# Side-chain changes in a minibinder for proteasome assembly chaperone 3

The target is proteasome assembly chaperone 3 from Neognathae.

Target sequence: MAASPIVPSKRREEAVRGVRTEVVCTAFSNSILVVVTQYGKMGTLVYVDPDTVGDNIGRPSLSTKVLLGKDEPLVHVCAKNLVAFVSQEAGNKPVLLAMALKDKTMEGIQALREVIRSCQVW

Starting binder sequence: QFLNMDFSNLSEEAADLLHKFFFGDPEEWTKEEKKLVKEYKKEFKKAGKDKKKRQKVFKKFLKKMLKLFKKYGAPVSPEAEKLIKEQ

Here is the predicted structure of the unmutated complex.
């Protein structure tokens, strides 16, 4: 029996506002991986970084960088709304977000946050 | 940055969902996509508990996936391009 580090990971599959949805959250030592798929087309991989400089208040600014997929304003808004709380609650850790959404409405995003919270590993 | 993330202990469940994110429904994966996922699983098992080998296996898979996505016409960021070119 070899003791290996266990990386906390939780997965949920459920219908969110009638849309098949799968979420997994995995906590690494210095970052969080969040995967959200509703089997949408044109999914994106986004790096969410709380360490953006240029802000001297007590709450760090979040920056988002699209690593794969179309880089458009809605992607950045969705990413921040989905996982800003993850980064903050995890102690200002960056989040790698893979999302393939069908429902990009604010109501859909809010519902997805609840699924992500049910997969809390931080 | 993102290149410093440690994927050596990525769970099978998380890897499976990441594969679904990249390639969509497993029932509709192309032969090329199925081959990449099978290769990853085989090499990851071969790496055993060696964290450096596991990280290398994941990076190799990510490079191949990004190259395939470029072939499909998907936009790839300059940061992701650096990963593709990394040895």
């Amino acid at each position: 029996m070899a003791a290996s580090p266990i990386v906390p990971s939780k997965r949920r599959e459920e219908a969110v506002r009638g849309v098949r949805t799968e979420v997994v959250c995995t906590a690494f030592s210095n970052s969080i991986l969040v995967v959200v798929t509703q089997y949408g087309k044109m999914g994106t991989l986004v790096y969410v970084d709380p360490d953006t400089v240029g802000d001297n208040i007590g709450r760090p600014s979040l920056s988002t960088k699209v690593l794969l997929g179309k880089d458009e304003p809605l992607v950045h808004v969705c990413a921040k709304n989905l996982v800003a709380f993850v980064s903050q609650e995890a102690g200002n850790k960056p989040v790698l977000l893979a999302m393939a959404l069908k429902d990009k409405t604010m109501e859909g995003i809010q519902a997805l946050r609840e699924v992500i919270r049910s997969c809390q590993v931080w | 940055q993102f290149l410093n993330m440690d994927f050596s202990n990525l769970s099978e469940e998380a890897a499976d969902l990441l594969h679904k994110f990249f390639f969509g429904d497993p029932e509709e994966w192309t032969k090329e996509e199925k081959k990449l996922v099978k290769e990853y699983k085989k090499e990851f098992k071969k790496a055993g508990k060696d964290k450096k080998k596991r990280q290398k296996v994941f990076k190799k898979f990510l490079k191949k996936m990004l190259k395939l996505f470029k072939k499909y016409g998907a936009p790839v960021s300059p940061e992701a391009e650096k990963l593709i070119k990394e040895q």

All structures and binding outcomes here are computed predictions rather than measurements.

## P75E

What happens when binder loop residue P75 becomes glutamate? The design ranks about the same, so proline stays. E75 stops packing against target G69 but keeps the backbone hydrogen bond to it and the contact with target K70. The backbone may matter more here than the side chain.

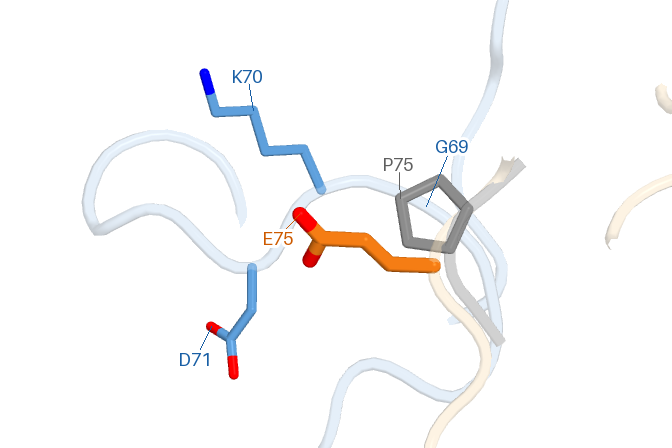
P75E, with the old side chain gray, the new one orange, and target G69, K70 and D71 blue. Only one of the repeated predictions is pictured each time, with dashes for its possible hydrogen bonds; the text follows the consensus of the predictions, so the two can differ.

## L17A

How does the first helix take a smaller side chain, L17A? The design is predicted to bind better, and the change is kept. Leucine touches target E22, V23, V24 and V35, while alanine meets just V24 and V35. A methyl group may let the helix sit more comfortably on these strands. Binder K20 also ceases to lie near the like-charged target R20.

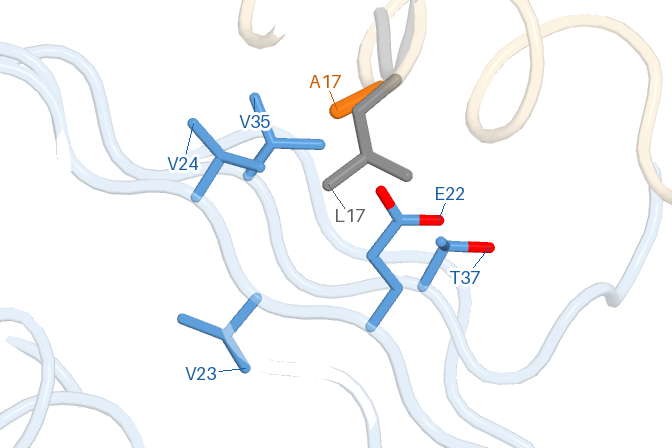
L17A against target E22, V23, V24 and V35.

## L10I

Does swapping isomers, L10I, matter in a binder loop? Predicted affinity rises, and I10 is carried forward. Both side chains rest against target F28, so the contacts do not explain the gain.

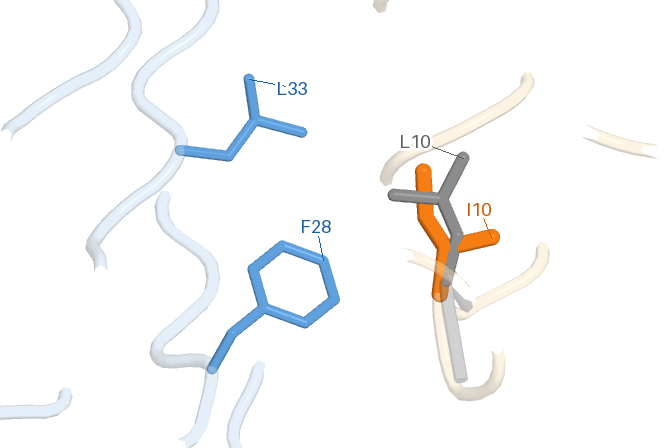
L10I beside target F28 and L33.

## I10W/K20Q

What comes of pairing I10W with K20Q? The design ranks worse than the best design so far. Tryptophan keeps target F28 and also reaches L33. In the first helix, glutamine gives up lysine's salt bridge to target E22 and its packing on Y39, though it also removes a positive charge near target R11. Either the added bulk or the lost contacts could be responsible.

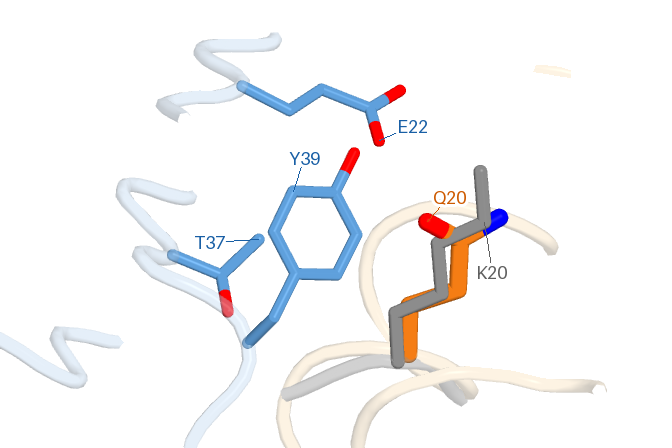
K20Q near target E22, T37 and Y39.

## S11L/A14L

How do leucines fare around the start of the first helix, in S11L/A14L? The design ranks far worse, and its placement on the target is uncertain. Beforehand, binder S11 hydrogen-bonds to target S9, and binder A14 grazes target S9, V24, T26 and L33. Leucine's side chain cannot hydrogen-bond, and it may crowd the strands at position 14.

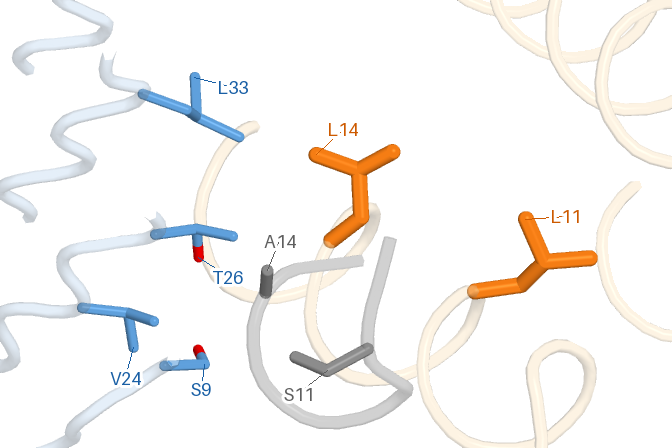
S11L/A14L laid onto the earlier design's pose, with target S9, V24, T26 and L33.

## I10K/L66K

What if two hydrophobic residues become lysines, I10K/L66K? The modelled interface deteriorates sharply. Position 10 leaves target F28 and only brushes V7, while position 66, in the third helix, loosens against target L68. New contacts with target M42 and G69 do not compensate. Charge probably suits these nonpolar patches poorly, though neither change is tested alone.

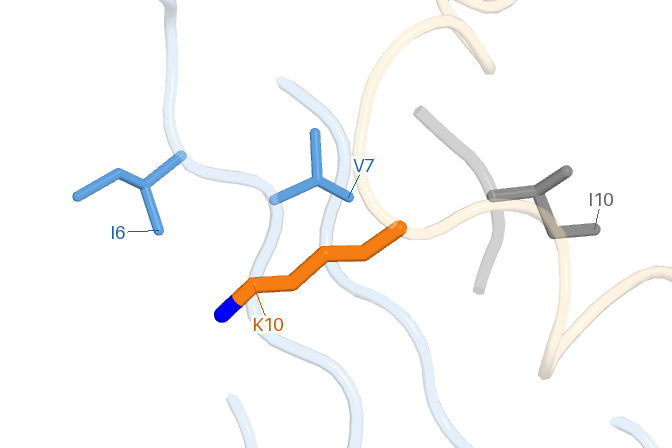
I10K near target I6 and V7, with the old binder laid onto the new pose.

## V76F

What does an aromatic ring do in a binder loop, with V76F? Predicted affinity falls steeply. Valine only skims target L67 and L68, whereas phenylalanine packs against L68. That added contact does not explain the loss, but the ring might disturb the neighbouring backbone hydrogen bonds to the target.

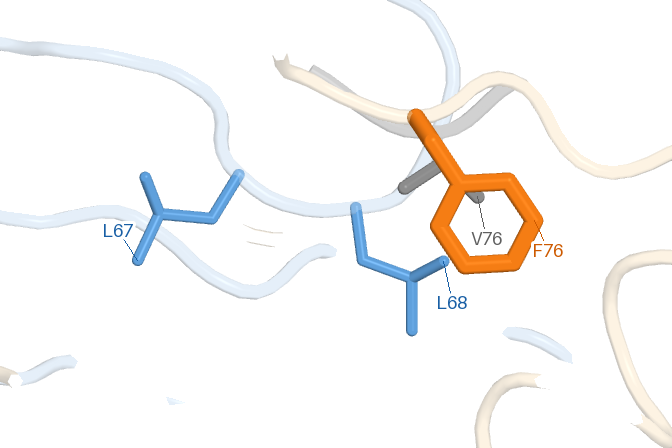
V76F beside target L67 and L68.

## G24Q/P75E

How does P75E behave alongside another loop change, G24Q? The design is predicted to bind far worse, with no dependable bound structure. In the best design so far, G24 lightly touches target Y39, and P75 bonds to the backbone of target G69. Since P75E alone made little difference in the starting design, suspicion falls on losing the glycine.

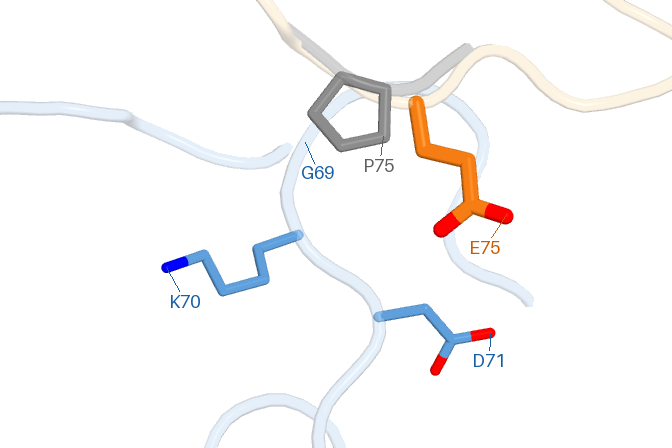
P75E with target G69, K70 and D71.

## F69A/E79D

What follows from shortening side chains in the third and fourth helices, F69A/E79D? The design ranks far better, and both changes are kept. Alanine retains phenylalanine's contact with target M42 but releases L68, which binder F21 now reaches. Aspartate loses glutamate's salt bridge to target K65 in this model. Removing the ring may let F21 settle in, although neither change can be credited alone.

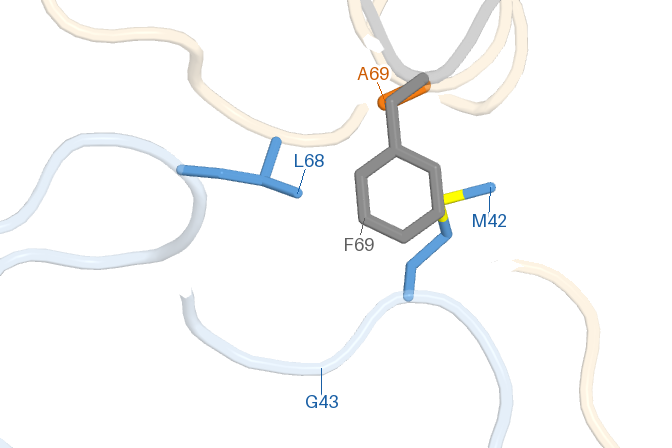
F69A near target M42, G43 and L68.

## S11T/F23D

How does the binder respond to S11T/F23D, at opposite ends of its first helix? The pair is predicted to impair binding severely, and the binder cannot be placed reliably. S11 had offered a hydrogen bond to target S9, and F23 had covered target M42. Threonine keeps a hydroxyl, so a charged aspartate beside methionine seems the likelier problem.

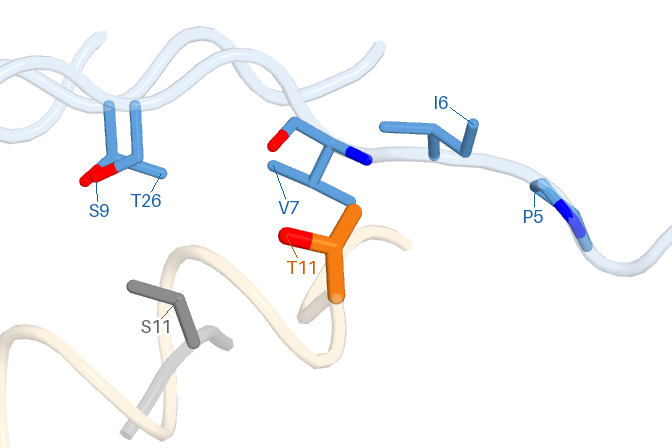
S11T laid onto the earlier design's pose, near target V7, S9 and T26.

## F23Q

And if position 23 changes alone, as F23Q? Predicted affinity again falls a long way. Glutamine finds no lasting partner in place of target M42, and the salt bridge from binder E33 to target K41 disappears. This supports a need for hydrophobic packing at position 23.

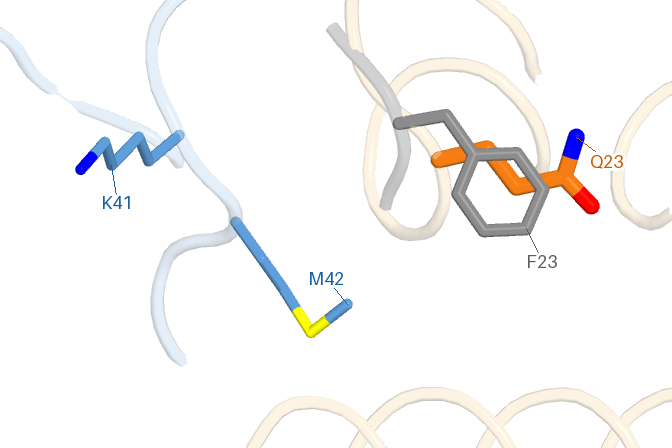
F23Q beside target K41 and M42.

## A17G/E33Y

What is the effect of A17G/E33Y, in the first and second helices? The design ranks far worse, leaving no trustworthy pose to inspect. Glycine removes the methyl group that met target V24 and V35, and it tends to destabilize helices. Tyrosine removes the charge that paired with target K41. Either loss could matter.

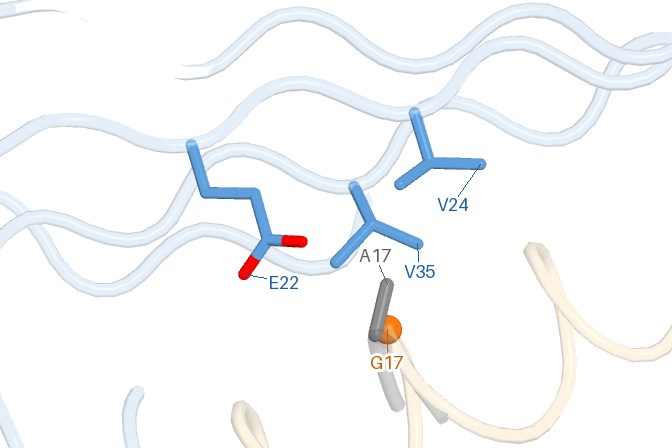
A17G facing target E22, V24 and V35.

## M5F

Does M5F, in the binder's opening loop, make a difference? Predicted binding is essentially unchanged, so methionine stays. Phenylalanine keeps target S31 and L96 while losing Y47, which suggests some latitude in hydrophobic shape here.

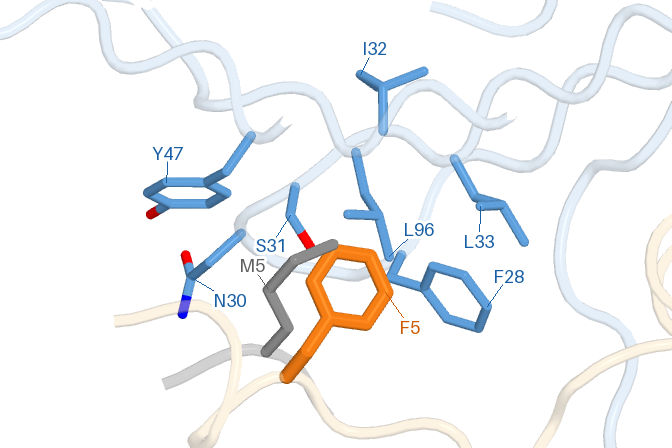
M5F among target F28, S31, Y47 and L96.

## N9E/S77P

Where do the loop changes N9E/S77P lead? The modelled interface deteriorates greatly. Glutamate keeps asparagine's contact with target V7 and adds I6. Proline lies against target V66 and L67, but serine's hydrogen bonds to the L67 backbone are gone. Proline has neither an amide hydrogen nor a hydroxyl, making it the more plausible cause.

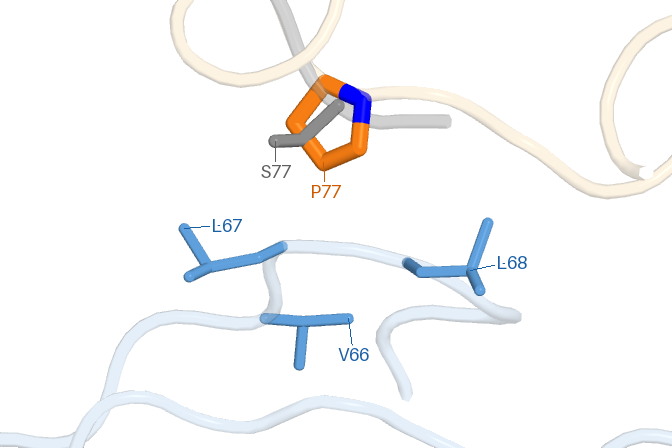
S77P alongside target V66, L67 and L68.

## A14E/F21I

How does the first helix fare with A14E/F21I? The design is predicted to bind far worse. Unlike alanine, E14 hydrogen-bonds to target S9 and T26. I21 gains target V35, T37 and A100 but loses the ring's contacts with T44, L45 and L68. Binder F7 also leaves target F28 and L96, and binder A17 leaves target V24, so the new contacts may come at the cost of the wider fit.

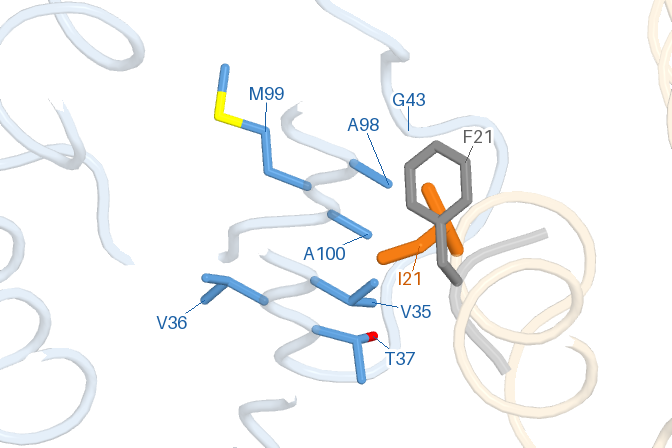
F21I among target V35, T37, G43, A98, M99 and A100.

## Q1S/A80L

What about Q1S/A80L, near the two ends of the binder? The pair is predicted to improve binding, giving a new best design so far. Serine loses the backbone hydrogen bond that Q1 made to target Y47. In the fourth helix, leucine extends alanine's contact with target L67 to L68. Fuller coverage of these leucines is a reasonable explanation, though A80L is not tested separately.

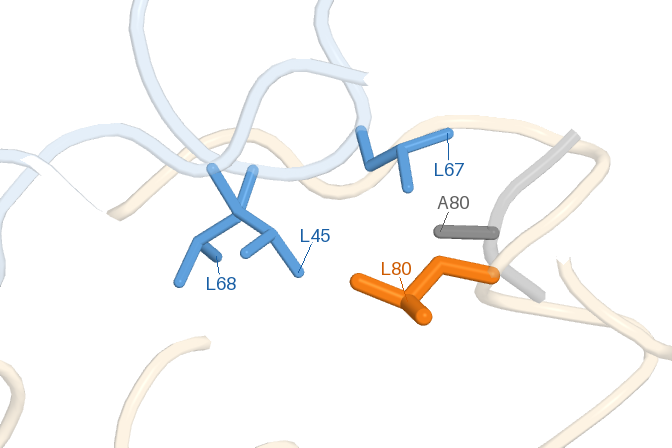
A80L near target L45, L67 and L68.

## G24N

What does G24N do to the loop after the first helix? The design ranks far worse. Where glycine made only glancing contact, asparagine hydrogen-bonds to the backbone of target G40 and leans on K41. Packing shifts elsewhere, with both gains and losses, and binder F21 loses its backbone hydrogen bond to target G43. Together with G24Q, this suggests the turn needs glycine's small size or flexibility.

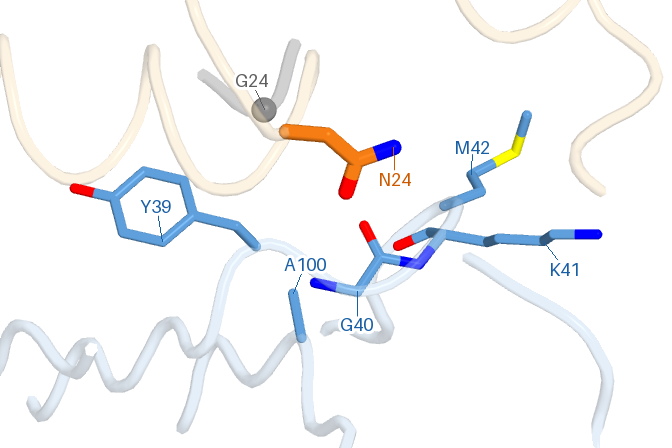
G24N beside target Y39, G40, K41 and M42.

## F21M/E33W

How does F21M/E33W compare with the best design so far? Predicted affinity falls sharply, and the bound arrangement is unresolved. Methionine replaces a ring that contacted target G43, T44, L45, L68, A98 and M99, while tryptophan cannot keep the salt bridge to target K41. The two effects cannot be separated.

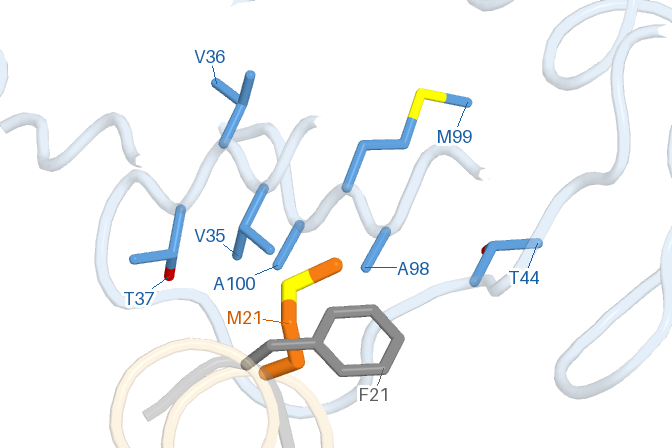
F21M with target V35, T37, T44, A98 and M99.

## What this target wants from a binder

The overall best design carries Q1S/L10I/L17A/F69A/E79D/A80L and ranks far better than the start, with a confidently predicted interface.

Final sequence: SFLNMDFSNISEEAADALHKFFFGDPEEWTKEEKKLVKEYKKEFKKAGKDKKKRQKVFKKFLKKMLKLAKKYGAPVSPDLEKLIKEQ

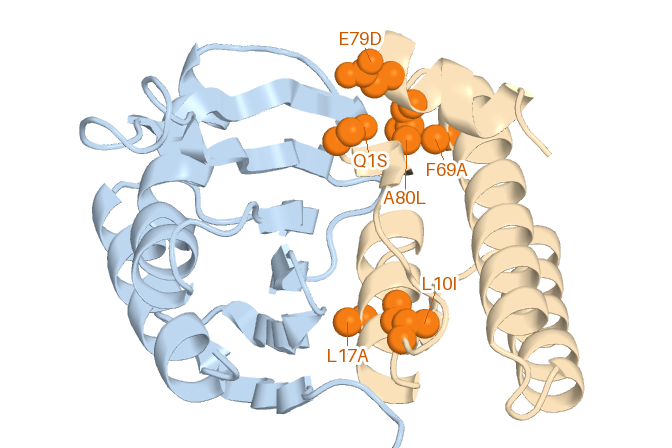
The final complex, with the target pale blue, the binder pale orange and side chains that differ from the start as orange spheres.

The predictions favor hydrophobic side chains on the target's nonpolar patches: binder I10 on target F28, binder F23 on target M42, and binder L66 and L80 around target L68. Binder F21 spans target L45, L68 and A98, while binder F2, M5 and F7 cover target L96.

They also favor small residues at binder A17 and G24, and probably at A14 and A69, where the evidence comes from paired changes. The preferred design keeps hydrogen bonds from binder S11, P75 and S77 to target S9, G69 and L67, respectively. Its final model pairs binder K20, E33 and D79 with target E22, K41 and K65 in salt bridges.

The predictions argue against polar or charged replacements on the hydrophobic patches, an aromatic ring at binder position 76, a side chain at 24 and, less certainly, proline at 77. Extra contacts alone are a poor guide, since several designs gain them and still rank far worse.